Q: The target is an HPt domain-containing protein from Sphingobacterium: MIYQIIKPEIIQSAMMNNVEMIKQFLELYLLHTPLDFEKLTQAVSKKNKVDIAHYAHHIKPTMEYIGASEMRINFQELETLAKSDVLVEELEDTFTTIGKQFDLLMTELQSYLESLP

The starting antibody Fv, with heavy (HC) and light (LC) chains each numbered sequentially: VH: QVQLQESGPGLVKPSETLSVTCTVSGGSTTRGFYLLGWIRQPPGKGLEWIGSIYNNGSTNYNPSLKSRVTISVDTSKNQFSLKLSSVTAADTAVYYCARNGGIDFYGEDLGIGGYFAHWGQGTLVTVSS VL: DIQMTQSPSTLSASVGDSVTITCRASQSVSNFLAWYQQKPGKAPKLLIYKASTLQSGVPSRFSGSGSGTEFTLTISSLQPDDFATYYCQQSFSSSLTFGQGTKLEIK

Computed backbone of the complex, before any changes:
Amino acid sequence: MIYQIIKPEIIQSAMMNNVEMIKQFLELYLLHTPLDFEKLTQAVSKKNKVDIAHYAHHIKPTMEYIGASEMRINFQELETLAKSDVLVEELEDTFTTIGKQFDLLMTELQSYLESLP
Amino acid sequence: QVQLQESGPGLVKPSETLSVTCTVSGGSTTRGFYLLGWIRQPPGKGLEWIGSIYNNGSTNYNPSLKSRVTISVDTSKNQFSLKLSSVTAADTAVYYCARNGGIDFYGEDLGIGGYFAHWGQGTLVTVSS
Amino acid sequence: DIQMTQSPSTLSASVGDSVTITCRASQSVSNFLAWYQQKPGKAPKLLIYKASTLQSGVPSRFSGSGSGTEFTLTISSLQPDDFATYYCQQSFSSSLTFGQGTKLEIK
């Protein structure tokens, strides 16, 4: 399977190639991270820059554990923009990009989990 | 707060088996997963990784030592064991146990990567006749 | 087996100096690189993990950089407490390896 978002070799190295630990990590990620992303989505809808920065900051490090380096960069950009003087509309392109990446991410994580013995 | 303590014999005769035990306290062994590593340091020399074990019993060993090393866990006692067989004077070292750093990930203490954030004080084992 | 080579082996510096220690991997380790400090008679102490992430409680005058095969530890404005031996360590492969160490001595 060729993945666009995740890097299985990063996940494997992070868990010292332990399949049972990889499975447990992926299950937690798939269960909880969409809930945090929904909170970020609500913060954007409400134009609440403080909450946008908070949830972007909270989700950002989880991208490192799955090798999602481009997504991590985009979450960092979103956090930075939310802390600046720009209007919420100026962060919309970044958030739209993240949203498409997040949808693909969930599909990829599920596929990777199912491929494990 | 995670604490690690090594215990071992101090002196082992050549050709015998070196045995060191690591007792882990202050951490959860039932709510997540973590890696315990064994590292040794000959007097005045650098650090050498011997092997590691996840709390589920899965192991990795240094290839240069693999034929002589057994690492095991007793989760009921929060104890990890190192056994190194057929020792020589070259195995004289301070033996450390260490645990990787955890992150709080949705209420779980996840040990991510082979970065040893918690170390025991070390125990010197001398191989001498 | 991934070999980790540190340079220099010994480094002399004064309080207030800035120093850099380098670590080279024989093949890419991505960002799976840690730095440790060790004082005589003590266990190593984790300073930096994932090449550049500072461990909790470590002063900000310590910084790490690099990825792939080349990594640096920089200590700005040296303090007396910083004179110690420093080790890098890769965790990319299932066989962990340390560099040979760099002793930082007071000039």

A: All structures and outcomes here come from computational predictions of the interface, not from measurements.

Q: The first trial is HC N56G, in CDR-H2, where the asparagine rests against target M21. What happens?

A: It is predicted to bind more weakly, with no reliable pose. Glycine may give up that contact and loosen the loop.

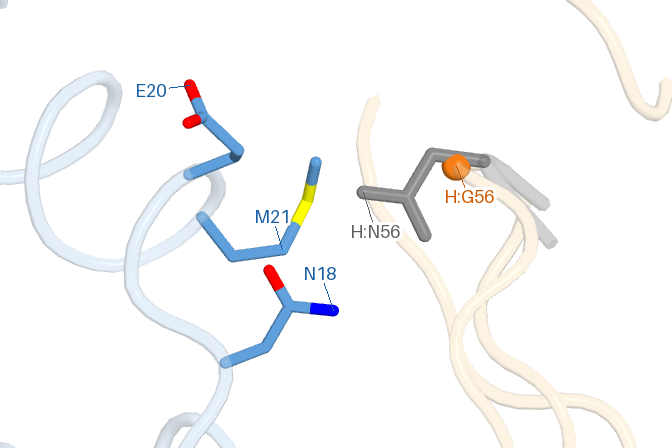
HC N56G overlaid on the starting pose near target N18, E20 and M21, with old side chains gray, new ones orange and target residues blue. Only one of the repeated predictions is pictured each time, with dashes for its possible hydrogen bonds; the text counts only contacts that most of the models share.

Q: What about HC S58Y + LC S91G? HC S58 hydrogen-bonds to target N18, and LC S91 grazes target S13 and M16.

A: The pair scores below the starting design, which remains the parent. Its placement is uncertain; tyrosine may be too bulky beside target N18.

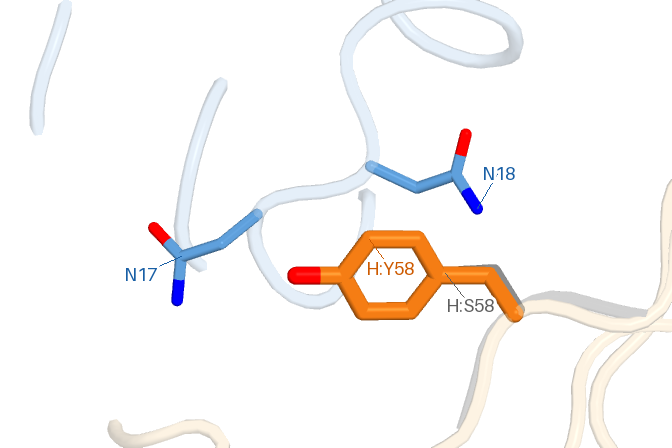
HC S58Y overlaid on the parent's pose near target N17 and N18.

Q: HC E108Y changes a CDR-H3 glutamate lying against target L28. How does it fare?

A: The modelled interaction gets stronger, making this the parent. Tyrosine touches the same leucine, whose nonpolar side chain probably suits a ring better than a charge.

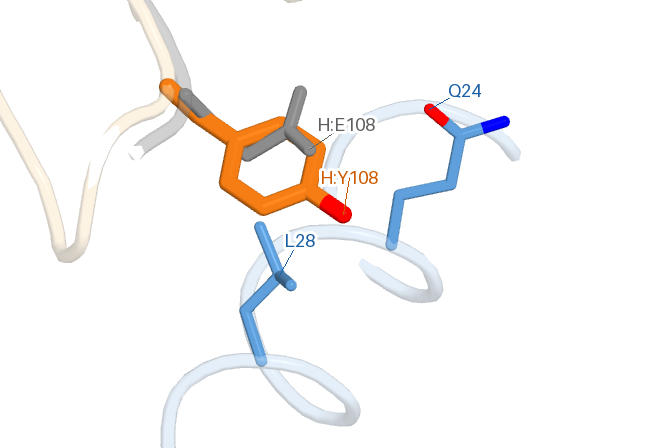
HC E108Y with target Q24 and L28.

Q: Next is HC Y54F + L110Y + G111P. HC Y54 hydrogen-bonds to the target's M15 backbone and contacts M16, N18 and M21. HC L110 touches target F25, and HC G111 brushes target A14.

A: This is predicted to bind much more tightly and becomes the parent. HC F54 loses the hydrogen bond but keeps the packing. HC Y110 covers target M21, F25 and L28, hydrogen-bonding to Q24 and the F25 backbone, while HC P111 meets target M16 and M21. Fuller coverage and a stiffer loop could explain the gain, though no swap is isolated.

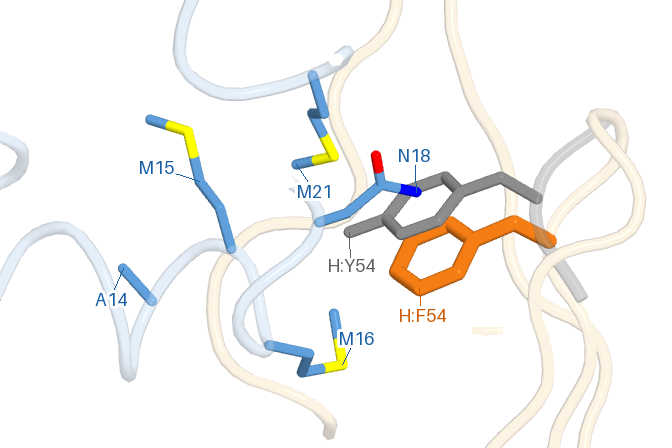
HC Y54F with target A14, M15, M16, N18 and M21.

Q: And HC F105S + LC F92H? HC F105 sits against target F25, L28, Y29 and T62. LC F92 touches target E9 and S13, with a backbone hydrogen bond to S13.

A: It scores far below the parent. The pose shifts, HC S105 only skims target H32 and D36, and LC H92 bonds through its backbone to target N17 instead. Serine probably cannot fill the hydrophobic site, though either swap may contribute.

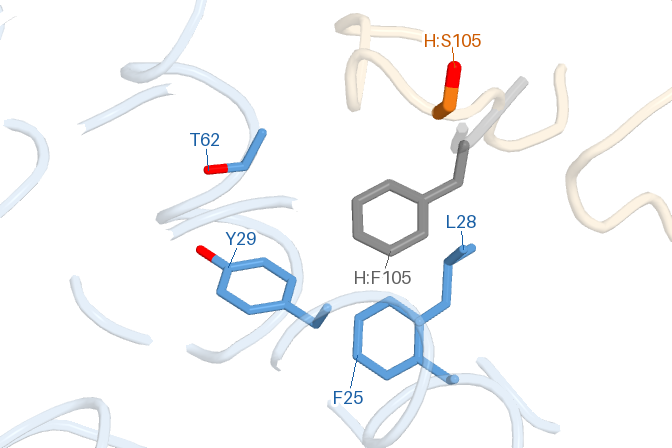
HC F105S with target F25, L28, Y29 and T62.

Q: In HC F33L + LC S94N, the CDR-H1 phenylalanine spans target E20, M21 and Q24, and the serine hardly reaches target N17. What follows?

A: Predicted binding is much weaker. LC N94 gains a hydrogen bond to target N17, but HC L33 retains only target M21. The ring's breadth seems to matter.

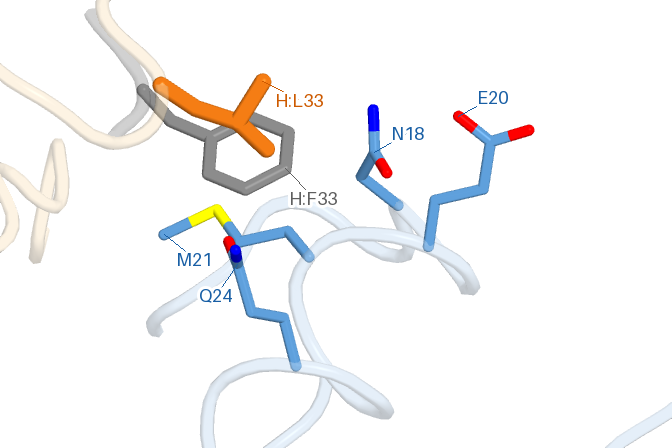
HC F33L with target N18, E20, M21 and Q24.

Q: How about HC L35A + S58N? The leucine contacts target M16, and the serine now just grazes target N18.

A: The pair is predicted to be helpful and is carried forward. Both new residues make only glancing contact with those same partners, which leaves the gain unexplained.

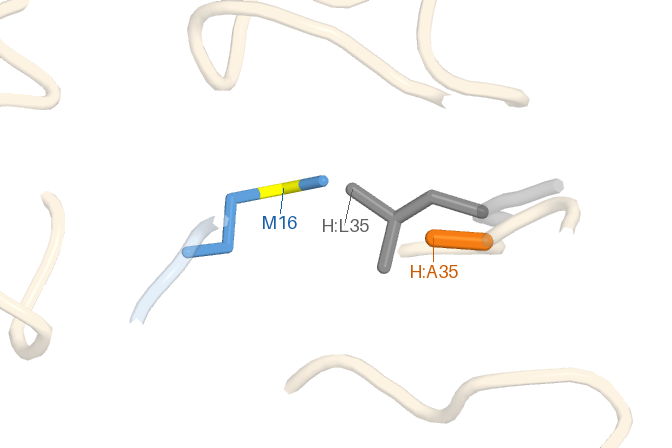
HC L35A with target M16.

Q: HC F33I + LC S93G replaces the ring on target E20, M21 and Q24, plus a serine with no lasting contact. The result?

A: The modelled interaction weakens. HC I33 holds only target M21, LC G93 brushes target N17, and HC Y110 loses its hydrogen bonds. The ring may also support neighboring contacts.

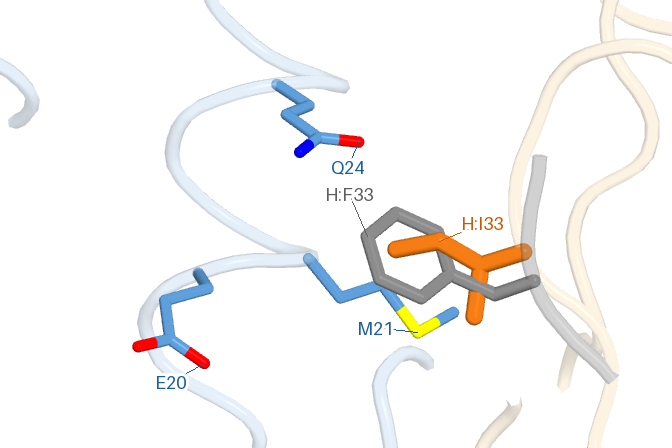
HC F33I with target E20, M21 and Q24.

Q: What of HC F33I + N56D + LC S94G? Besides that same ring, this changes an asparagine now hydrogen-bonded to target E20 and a serine skimming target N17.

A: It scores far below the parent. HC I33 again keeps only target M21, HC D56 bonds to target N18 instead, and LC G94 stays peripheral. Repulsion between aspartate and target E20 may compound the loss of the ring.

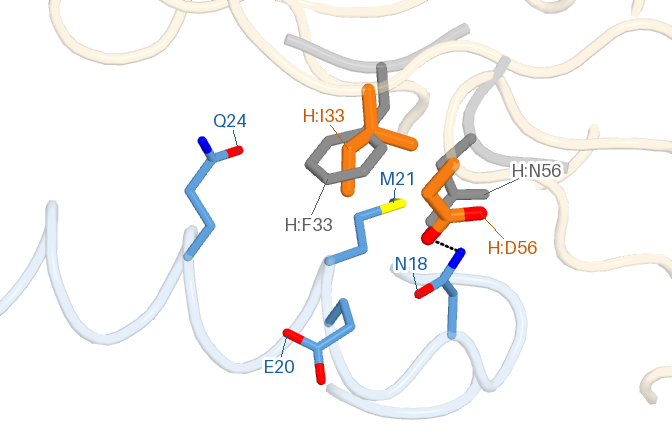
HC F33I + N56D with target N18, E20, M21 and Q24.

Q: HC N100M + D109Y is in CDR-H3. The asparagine touches target M16, and the aspartate has no consistent partner. How does it do?

A: It is predicted to bind more tightly and becomes the parent. HC M100 stays on target M16, plausibly a better nonpolar match, although HC Y109 could help indirectly without a steady contact. HC P111 leaves target M16, and HC Y110 loses its bond to the target backbone.

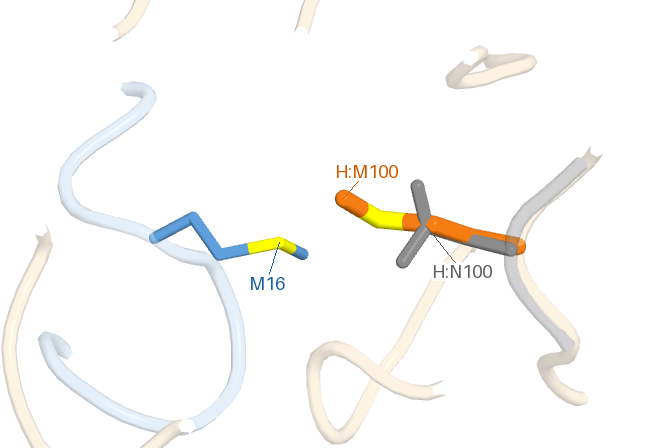
HC N100M with target M16.

Q: What about HC F105I + I112P? The phenylalanine contacts target F25, L28, Y29 and T62, and the isoleucine contacts target M15, F25 and Y65.

A: The modelled interaction gets much weaker. HC I105 keeps only target F25, HC P112 keeps only target Y65, and CDR-H2 loses touch with target N18. Being nonpolar is apparently not enough without the right size and shape.

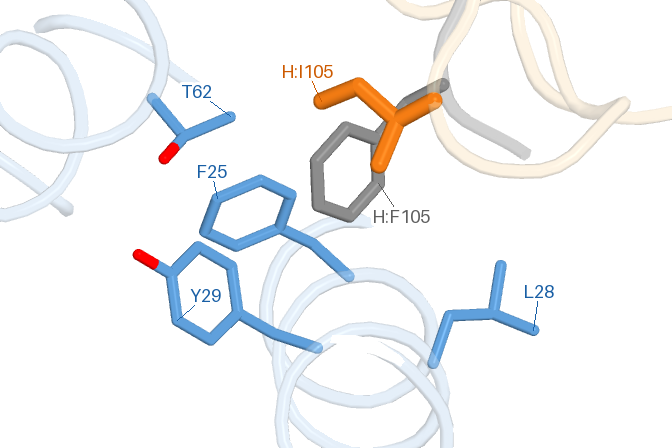
HC F105I with target F25, L28, Y29 and T62.

Q: Then comes HC Y108R + Y110R + G114L. HC Y108 lies on target L28. HC Y110 covers target M21, Q24, F25 and L28, hydrogen-bonding to Q24. HC G114 grazes target A14 and M16.

A: This is predicted to be very harmful, and no dependable pose emerges. Arginines probably suit this hydrophobic surface poorly, and leucine may crowd the loop.

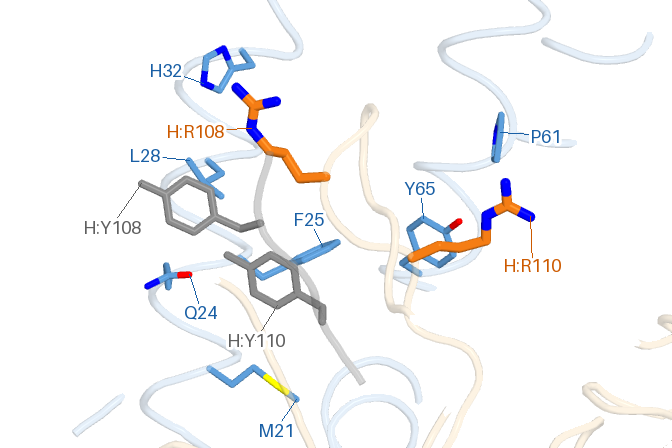
HC Y108R + Y110R overlaid on the parent's pose near target M21, Q24, F25, L28, H32, P61 and Y65.

Q: And HC Y106D + Y108W + LC F32V? HC Y106 touches target H32 and hydrogen-bonds to D36, HC Y108 meets target L28, and LC F32 rests on target I10, S13 and A14.

A: It scores far below the parent, with its placement unresolved. Aspartate might repel target D36, valine might fall short, or tryptophan might be too large.

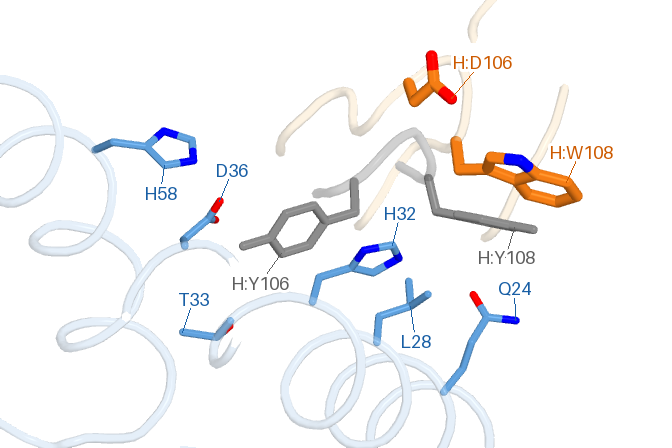
HC Y106D + Y108W overlaid on the parent's pose near target Q24, L28, H32, T33, D36 and H58.

Q: Consider HC Y108I + LC N31K + LC F92W. The tyrosine contacts target L28, the asparagine brushes target E64, and the phenylalanine touches target E9 and S13.

A: The combination is predicted to be harmless but no real gain, so the parent stays. HC I108 keeps target L28. LC W92 preserves the old contacts, including the backbone bond, and adds target I10, while LC K31 finds no stable partner. These positions seem tolerant, unless the effects cancel.

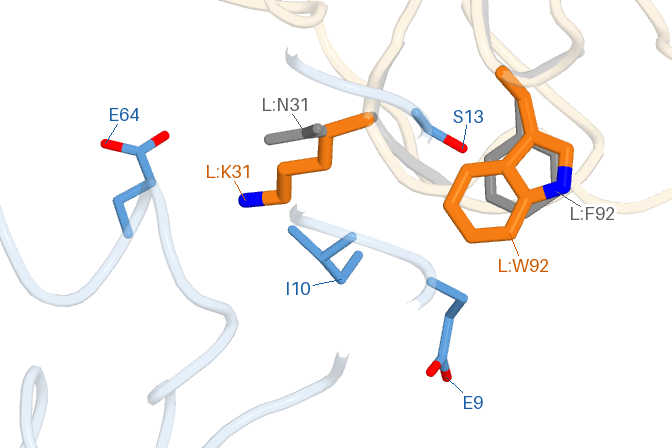
LC N31K + F92W with target E9, I10, S13 and E64.

Q: How does HC Y110R + P111M fare? The tyrosine covers target M21, Q24, F25 and L28, and the proline touches target M21.

A: It is predicted to bind far more weakly and has no trustworthy pose. Charge may again disrupt the hydrophobic patch, and losing proline may relax the loop.

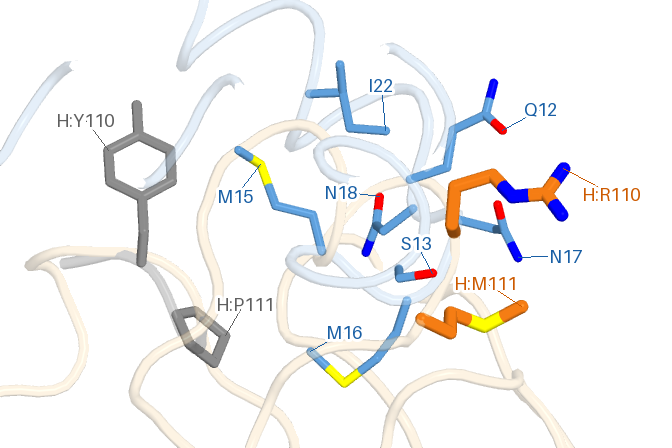
HC Y110R + P111M overlaid on the parent's pose near target Q12, S13, M15, M16, N17, N18 and I22.

Q: LC F32Y adds a hydroxyl to the CDR-L1 ring on target I10, S13 and A14. What does that do?

A: The modelled interaction gets far weaker. The tyrosine leaves that site and only skims target P61 and Y65, suggesting that the original spot cannot accommodate a hydroxyl.

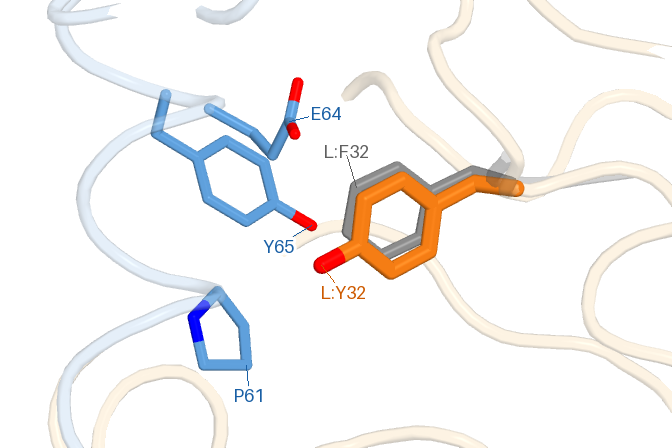
LC F32Y with the parent overlaid on the variant's pose, near target P61, E64 and Y65.

Q: Which design is best overall?

A: The parent carrying HC L35A + Y54F + S58N + N100M + E108Y + D109Y + L110Y + G111P, with LC unchanged. It has a confidently modelled interface and is predicted to bind far more tightly than the start: VH: QVQLQESGPGLVKPSETLSVTCTVSGGSTTRGFYALGWIRQPPGKGLEWIGSIFNNGNTNYNPSLKSRVTISVDTSKNQFSLKLSSVTAADTAVYYCARMGGIDFYGYYYPIGGYFAHWGQGTLVTVSS VL: DIQMTQSPSTLSASVGDSVTITCRASQSVSNFLAWYQQKPGKAPKLLIYKASTLQSGVPSRFSGSGSGTEFTLTISSLQPDDFATYYCQQSFSSSLTFGQGTKLEIK

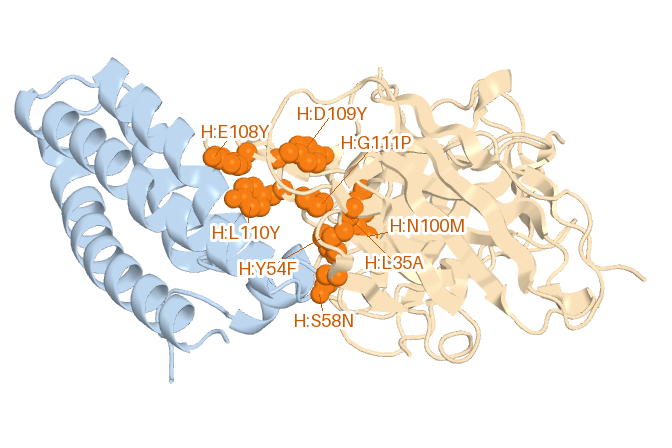
The final complex, with the target pale blue, the binder pale orange and changed side chains as orange spheres.

Q: What does this target want from a binder?

A: The predictions favor broad hydrophobic coverage, led by CDR-H3. That means aromatics at HC 105 and 110 over target F25 and L28, tyrosine or perhaps isoleucine at HC 108, and isoleucine at HC 112 against target M15, F25 and Y65. Around target M16 and M21, they favor HC F33, F54, M100 and P111. LC 32 suits phenylalanine, while LC 92 appears to accept a larger ring.

Polar contacts complete the modelled interface: HC N56 with target N18 and E20, HC Y106 with target D36, HC G113's backbone with target A14, and LC K50's salt bridge with target E64.

The predictions argue against glycine at HC 56 and tyrosine at LC 32, each tried alone. Combined swaps also suggest avoiding smaller residues at HC 33 and 105, arginine over the hydrophobic patch, and aspartate facing target E20 or D36.